Designing an antibody against FliS

The target was the flagellar protein FliS from Chloroflexota: MASVTELYQSNAALTASPLVRLLTVYDYALSACRQERLEELGKALRVLRESLDFTYPIAYQLAAIYQWCGELGRKGSFAEAGRLLRELRDAWAMAGRALNASSSVSGEEPYRRPLQRVHAMV

The starting antibody Fv, numbered sequentially along each chain, was: VH: EVQLLESGGDLIQPGGSLRLSCAASGVTIGSYEMSWVRQAPGKGLEWVSIIFPNGNTFYADSVKGRFTISRDNSKNTLYLQMHSLRAEDTAVYYCARIGFPLDMDVWGKGTTVTVSS VL: DIVMTQSPSFLSASVGDRVTITCRASQGVIPLLAWYQQKPGKAPKLLIQAISNLESGVPSRFSGSGSGTEFTLTISSLQPEDFATYYCQQSFLFPWTFGQGTKVEIK

Predicted complex (target, then binder):
Amino acid sequence: MASVTELYQSNAALTASPLVRLLTVYDYALSACRQERLEELGKALRVLRESLDFTYPIAYQLAAIYQWCGELGRKGSFAEAGRLLRELRDAWAMAGRALNASSSVSGEEPYRRPLQRVHAMV
Amino acid sequence: EVQLLESGGDLIQPGGSLRLSCAASGVTIGSYEMSWVRQAPGKGLEWVSIIFPNGNTFYADSVKGRFTISRDNSKNTLYLQMHSLRAEDTAVYYCARIGFPLDMDVWGKGTTVTVSS
Amino acid sequence: DIVMTQSPSFLSASVGDRVTITCRASQGVIPLLAWYQQKPGKAPKLLIQAISNLESGVPSRFSGSGSGTEFTLTISSLQPEDFATYYCQQSFLFPWTFGQGTKVEIK
Repeated sequence: MASVTELYQSNAALTASPLVRLLTVYDYALSACRQERLEELGKALRVLRESLDFTYPIAYQLAAIYQWCGELGRKGSFAEAGRLLRELRDAWAMAGRALNASSSVSGEEPYRRPLQRVHAMV
Repeated sequence: EVQLLESGGDLIQPGGSLRLSCAASGVTIGSYEMSWVRQAPGKGLEWVSIIFPNGNTFYADSVKGRFTISRDNSKNTLYLQMHSLRAEDTAVYYCARIGFPLDMDVWGKGTTVTVSS
Repeated sequence: DIVMTQSPSFLSASVGDRVTITCRASQGVIPLLAWYQQKPGKAPKLLIQAISNLESGVPSRFSGSGSGTEFTLTISSLQPEDFATYYCQQSFLFPWTFGQGTKVEIK
């Protein structure tokens, strides 16, 4: 089974939009929560934390949330960690759909939109 | 036991300047986010400012450009430098340590600032 | 700015009553929602962090819950020392904001 890092660095992740790459890491984290796999959850959360761009104020709150999800996992509270990460994932996905609809009408280049400015995903 | 003690509150005229101090004991403040919160007489709580361990700061819109949060780690002391004070800045000012996750788990006793002509 | 609206603003209750205070956020703040208790002339005291996690030393009659934009603080059996003002607070976005407070008084 590929690690979260290997999955993210695959050719598919490297050619996907920044939003799709971010959601892929969230989906990996959510799978780890459902399977109660603490090590895999920790790896996904580390990828998320290390990708944060602290020139955006929200990065501080996201860092705290990711750390909190890690603590929940260490306590065995995987369902709660999963609920938190699902809410964030869905919020990012919702924002991406709104921007894509606006972009298709306006004709703007999607890759220049600030969908993932707070996460500098690799 | 973690303790925070504010000082420097005073009666001052509009347009004046004042520096509040928050002396900490039982904790190394440079390792924590630290915040100021104020409460006008008979009113609720209003967040004022925060400083992070990396030195980055954020402010409420009502004080931005007039107030500066800072700390001196060698004295284990948090500061709030206030300029261009207004009547609406009249409040009890609390310093608070930020706990995990981003809540205010230790509060000082408060120091009173009165801005009146 | 995220507006935090508490309901009710004022509550009169008897010892032993079950008390529920609600807090509505103008947008999602999960999990960065805390509750504070403040007695007259005193600094606020943290009761609940991260929506539902009781701070050390807080009596078990206090509980927090919520999802989305709706949060509650419940006191299962009100005690004389619980008459105070209660505040919710979000730390999800700057500026951090408090609810206007709920004052709980003896009936």

All structures and binding effects here were model predictions, and experiments might show otherwise.

The first design, light L32F, gave a large loss in predicted affinity. The leucine had rested against target Q61 and I65. The bulkier phenylalanine variant could not be placed reliably on the target, so no new contacts explained the loss. The starting antibody remained the working design.

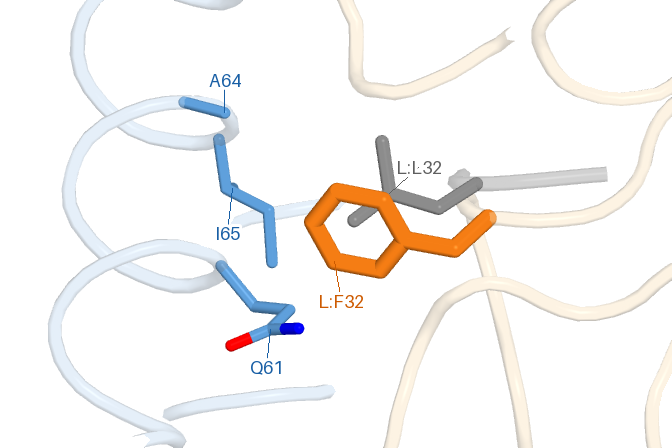
Light L32F near target Q61, A64 and I65, with the old side chain gray, the new one orange and target residues blue. Only one of the repeated predictions is pictured each time, with dashes for its possible hydrogen bonds; the text follows the consensus of the predictions, so the two can differ.

With heavy F100K and light P31F/F94W, the modelled grip on the target tightened. Heavy K100 gave up the phenylalanine's contact with target Q67, kept W68 and E71, and paired its positive charge with E71 in a salt bridge. Light F31 extended the proline's contacts with target I65 and L84 to E87 and L88, setting a ring against a largely hydrophobic patch. Light W94 still touched target P57, added packing against Q61, and hydrogen-bonded to Q61 and the P57 backbone.

The pose also shifted. Light N53 gained a hydrogen bond to target E80, and light F92 traded packing on I65 for a backbone bond to Q61. Heavy N54 lost its bond to target Y60, and light A50 left W68. No single substitution could be credited, and all three entered the working design.

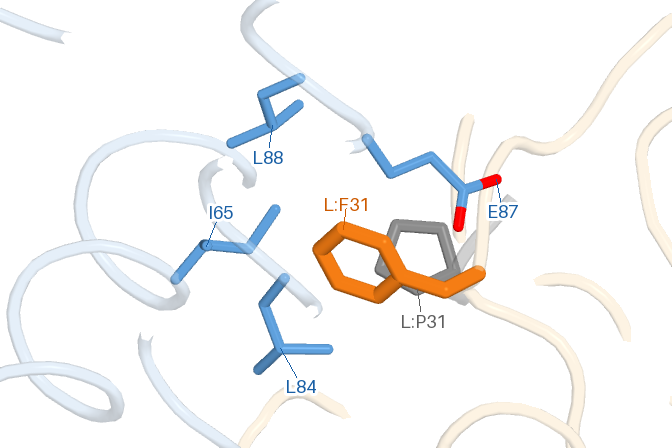
Light P31F with target I65, L84, E87 and L88, the old binder laid onto the new pose.

When heavy L102F was applied, predicted binding went down sharply. The ring kept the leucine's contacts with target Q61 and A64 and added Y60, while light A50 regained W68. These added contacts did not explain the loss, though the site may have suited a smaller, branched side chain.

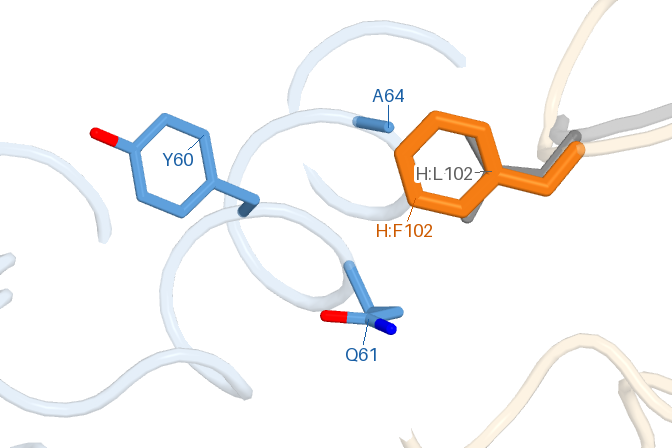
Heavy L102F with target Y60, Q61 and A64.

Heavy K100Y/P101Y with light F92E produced a large predicted affinity loss and no trustworthy pose. Tyrosine could not reproduce the lysine's salt bridge to target E71, a larger ring replaced the proline lying against W68, and a charge replaced the phenylalanine beside I58. Any of these could have been responsible.

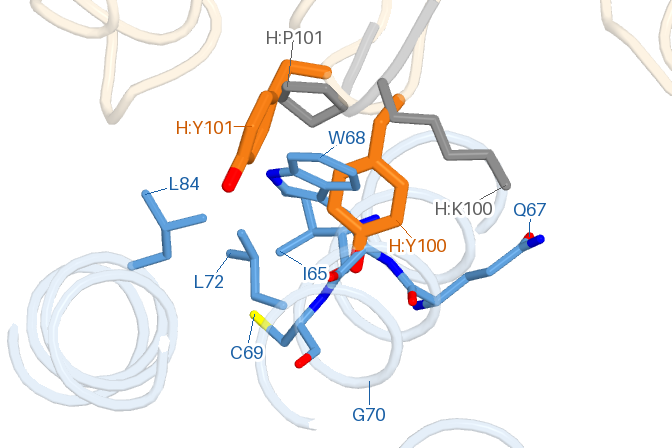
Heavy K100Y/P101Y laid onto the earlier design's pose, near target I65, Q67, W68 and L84.

The computed grip of the light A50N variant neither tightened nor loosened appreciably. The alanine's backbone had hydrogen-bonded to target R83, whereas the asparagine only grazed W68 and R83. The position seemed tolerant of a small polar group, but the working design kept alanine.

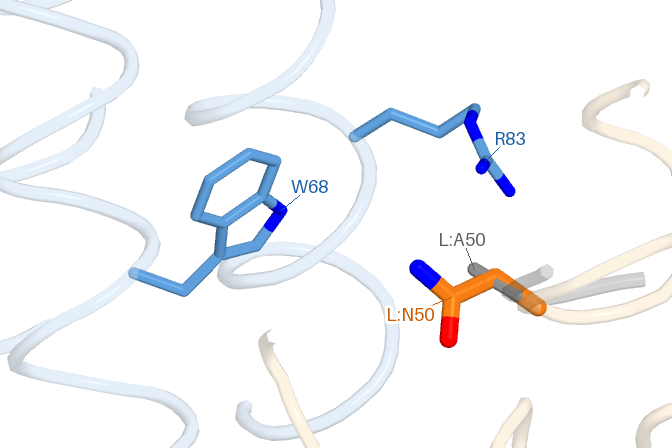
Light A50N with target W68 and R83.

With heavy N56D/F58V and light F92N applied, predicted binding fell steeply, and the complex could not be modelled with confidence. Heavy N56 had hydrogen-bonded to target Y60, heavy F58 had covered P57 and Y60, and light F92 had touched I58. Removing two aromatic rings plausibly cost hydrophobic packing, although the three effects could not be separated.

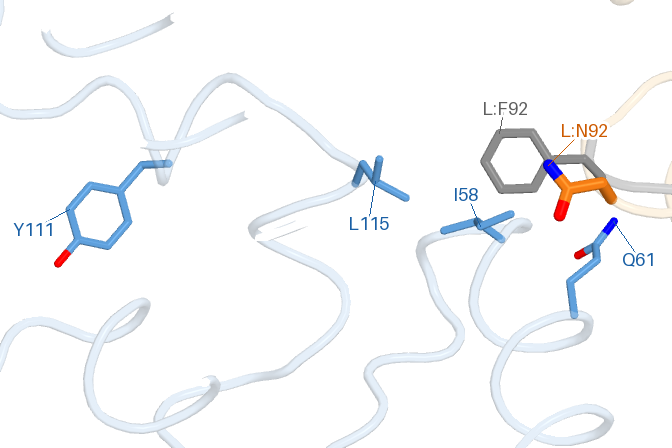
Light F92N with target I58, Q61, Y111 and L115.

Light F31Y/A50P/S52Y also led to a large loss in predicted affinity. Light Y31 retained target L84 and E87 but lost I65 and L88. Proline removed the backbone bond from light 50 to target R83, and light Y52 found no lasting contact where serine had brushed R83. Light L32 lost target Q61, and light N53 lost its bond to E80. A restored bond from heavy N54 to target Y60, and new packing of light I30 on L88 and light I51 on E80, apparently did not compensate.

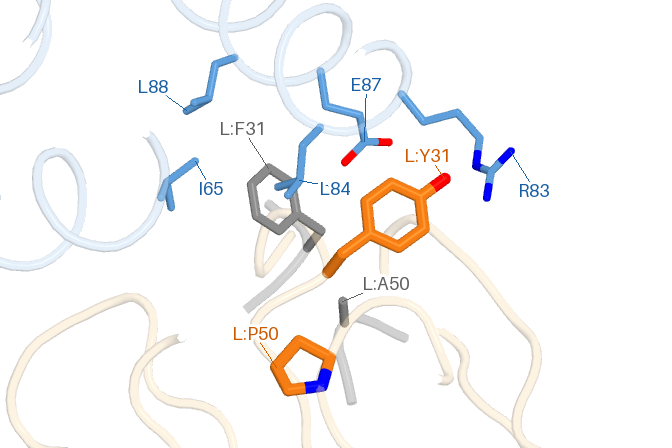
Light F31Y/A50P with target I65, R83, L84, E87 and L88.

The modelled grip of the heavy N56D variant tightened, and it became the working design. Both residues packed against target Y60 and hydrogen-bonded to it, so the contacts alone did not explain the gain. A charged carboxylate may have accepted the tyrosine's hydrogen bond more strongly than an amide did. The result also suggested that the earlier triple had suffered from its other substitutions.

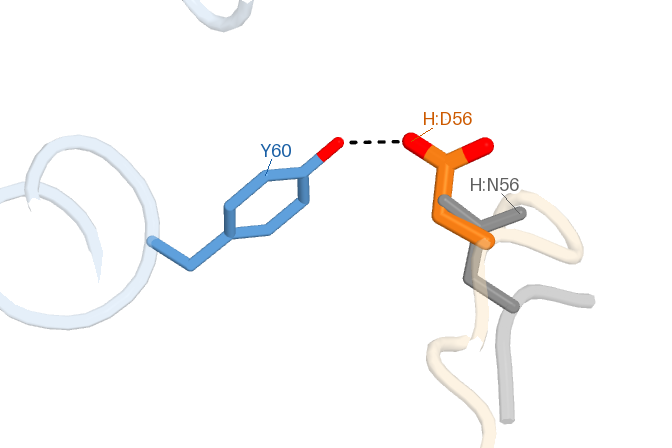
Heavy N56D with target Y60.

When heavy D56N and light A50N/N53S were applied, predicted binding went down. Heavy N56 kept its contacts with target Y60 but undid the preceding gain. Light N50 again lacked the backbone bond to target R83, and the shorter light S53 only skimmed E80 and R83 where asparagine had bonded to E80. The reversal alone might have accounted for the decline.

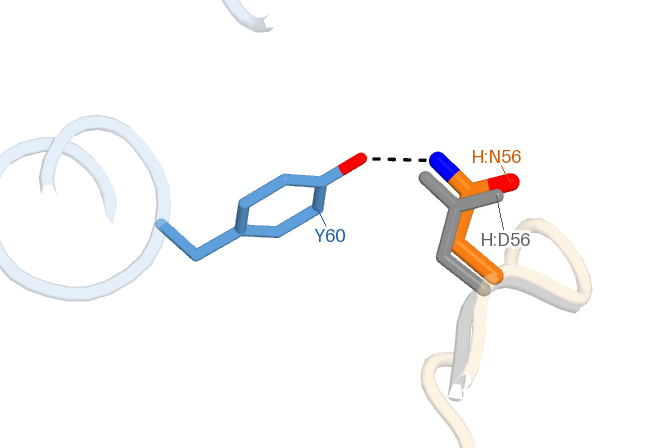
Heavy D56N with target Y60.

Light L32F/A50N/S91W yielded a predicted affinity gain and became the working design. Light F32 kept target Q61 and I65 and added L88. Light N50 retained the backbone bond to target R83 and reached L84. Where serine had scarcely met target Q61, light W91 packed against Q61 and I65 and bonded to Q61 through its backbone. Heavy P101 also gained target A64 and I65, and light I30 gained A91.

Alone, in earlier backgrounds, light L32F had been strongly unfavorable and light A50N neutral. The value of a substitution therefore appeared to depend on its neighbors, and the tryptophan's own contribution was never isolated.

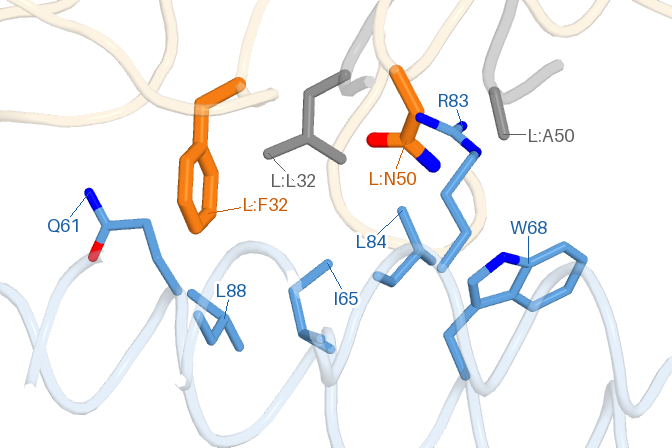
Light L32F/A50N with target Q61, I65, W68, R83, L84 and L88.

The computed grip of the light F31Y variant loosened. Tyrosine kept all the phenylalanine's partners, target I65, L84, E87 and L88, and added a hydrogen bond to the L84 backbone. However, light I30 lost target E87 and light N50 lost its bond to R83. Accommodating a hydroxyl in this mostly nonpolar site may have cost more than the new bond returned.

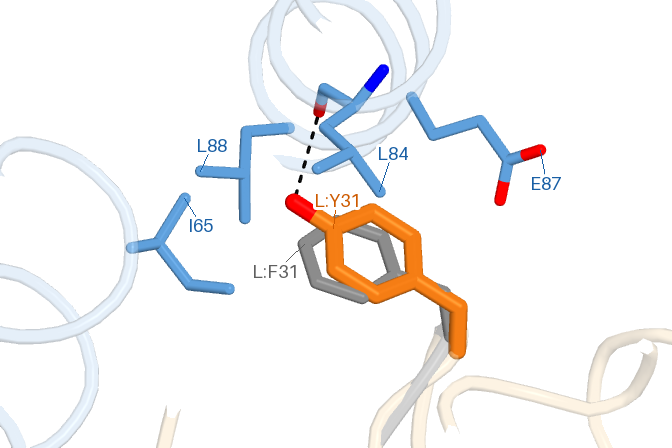
Light F31Y with target I65, L84, E87 and L88.

Applying heavy P101L lowered predicted binding. Proline had fitted against target A64, I65 and W68, but leucine reached only W68. The bonds from light N50 to target R83 and from light W94 to Q61 also disappeared. The compact, rigid proline probably helped hold the loop against the helix.

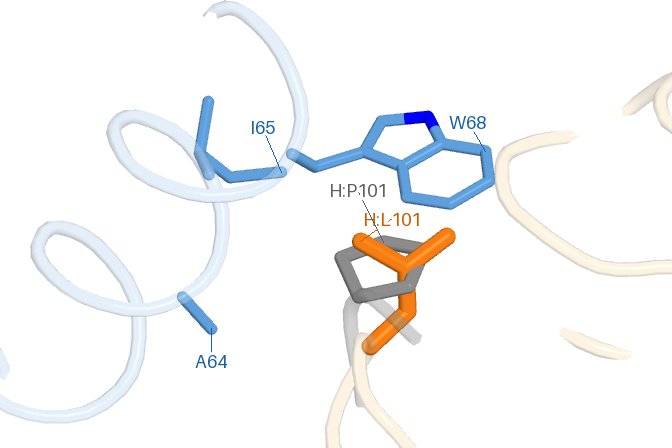
Heavy P101L with target A64, I65 and W68.

Heavy F52W/L102K with light L93Q brought a large predicted affinity loss, leaving no dependable pose. Heavy F52 had lain against target Y60 and heavy L102 against Q61 and A64, while light L93 had hardly met I58 and Q61. Placing a charge at the leucine's packing site was one plausible but untested cause.

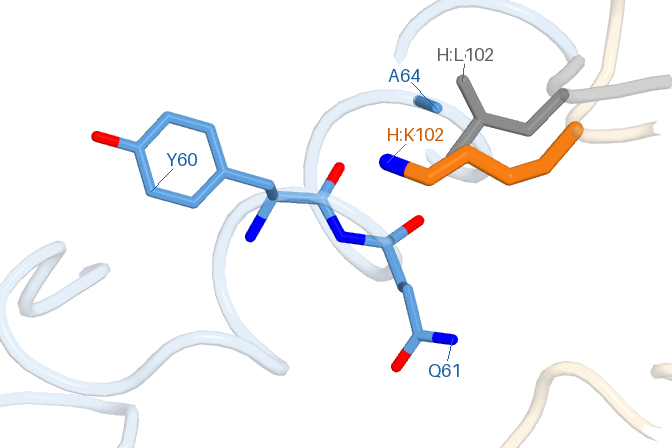
Heavy L102K with target Y60, Q61 and A64.

The modelled grip of the light F31L/F32L/W94F variant loosened greatly. Light L31 lost target I65 and L88, touching R83, L84 and E87 instead, and light L32 kept only I65. Light F94, lacking the indole NH, made neither hydrogen bond and touched only target Q61. Heavy K100 lost packing on target E71 and heavy P101 lost A64 and I65, although light I30 gained L88. The smaller side chains seemed to leave the interface underfilled.

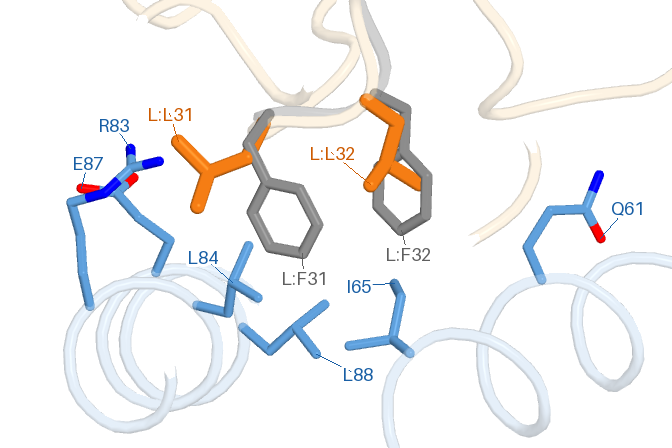
Light F31L/F32L with target Q61, I65, R83, L84, E87 and L88.

When light I30D/F31Y/L93Y was applied, predicted binding dropped sharply and no reliable pose emerged. Light I30 had packed against target E87 and A91, so aspartate may have been repelled by the glutamate. Light F31Y had already been unfavorable alone, and the effect of enlarging the marginal light L93 remained unknown.

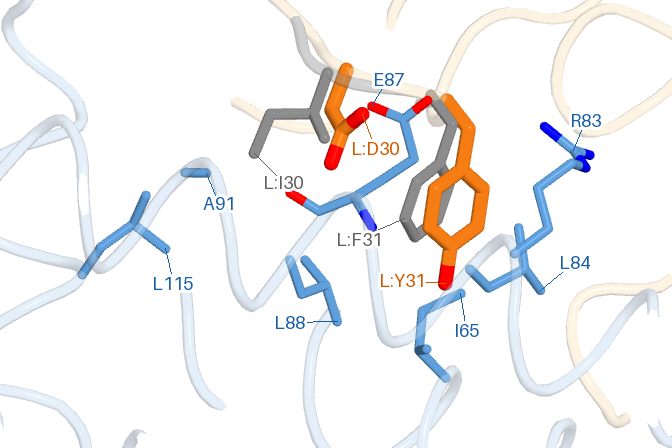
Light F31Y/I30D laid onto the earlier design's pose, near target I65, L84, E87, L88 and A91.

The best design overall carried heavy N56D/F100K and light P31F/L32F/A50N/S91W/F94W. It had a confidently modelled interface and far better predicted binding than the starting antibody.

Its sequence was: VH: EVQLLESGGDLIQPGGSLRLSCAASGVTIGSYEMSWVRQAPGKGLEWVSIIFPNGDTFYADSVKGRFTISRDNSKNTLYLQMHSLRAEDTAVYYCARIGKPLDMDVWGKGTTVTVSS VL: DIVMTQSPSFLSASVGDRVTITCRASQGVIFFLAWYQQKPGKAPKLLIQNISNLESGVPSRFSGSGSGTEFTLTISSLQPEDFATYYCQQWFLWPWTFGQGTKVEIK

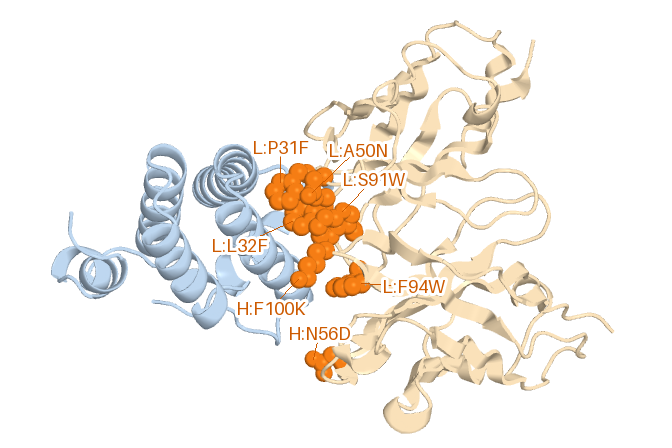
The final complex, with the target pale blue, the binder pale orange and side chains that differ from the start as orange spheres.

The predictions favored aromatic packing across the target's helices: phenylalanines at light 31 and 32 and tryptophan at light 91, together covering target Q61, I65, L84 and L88, with tryptophan at light 94 bonding to P57 and Q61. They favored aspartate at heavy 56 for target Y60, and the best design paired lysine at heavy 100 with E71. It also retained heavy F52 and F58 around target Y60, light F92 beside I58, and light N53 bonded to E80, though none of these was tested alone.

Compact nonpolar residues were preferred at heavy 101 and 102, proline and leucine respectively, against target Q61, A64, I65 and W68. The predictions argued against enlarging either, adding a hydroxyl at light 31, or introducing light F32 without accompanying changes. Less certainly, they disfavored shrinking several aromatic residues together or putting charges at nonpolar packing positions.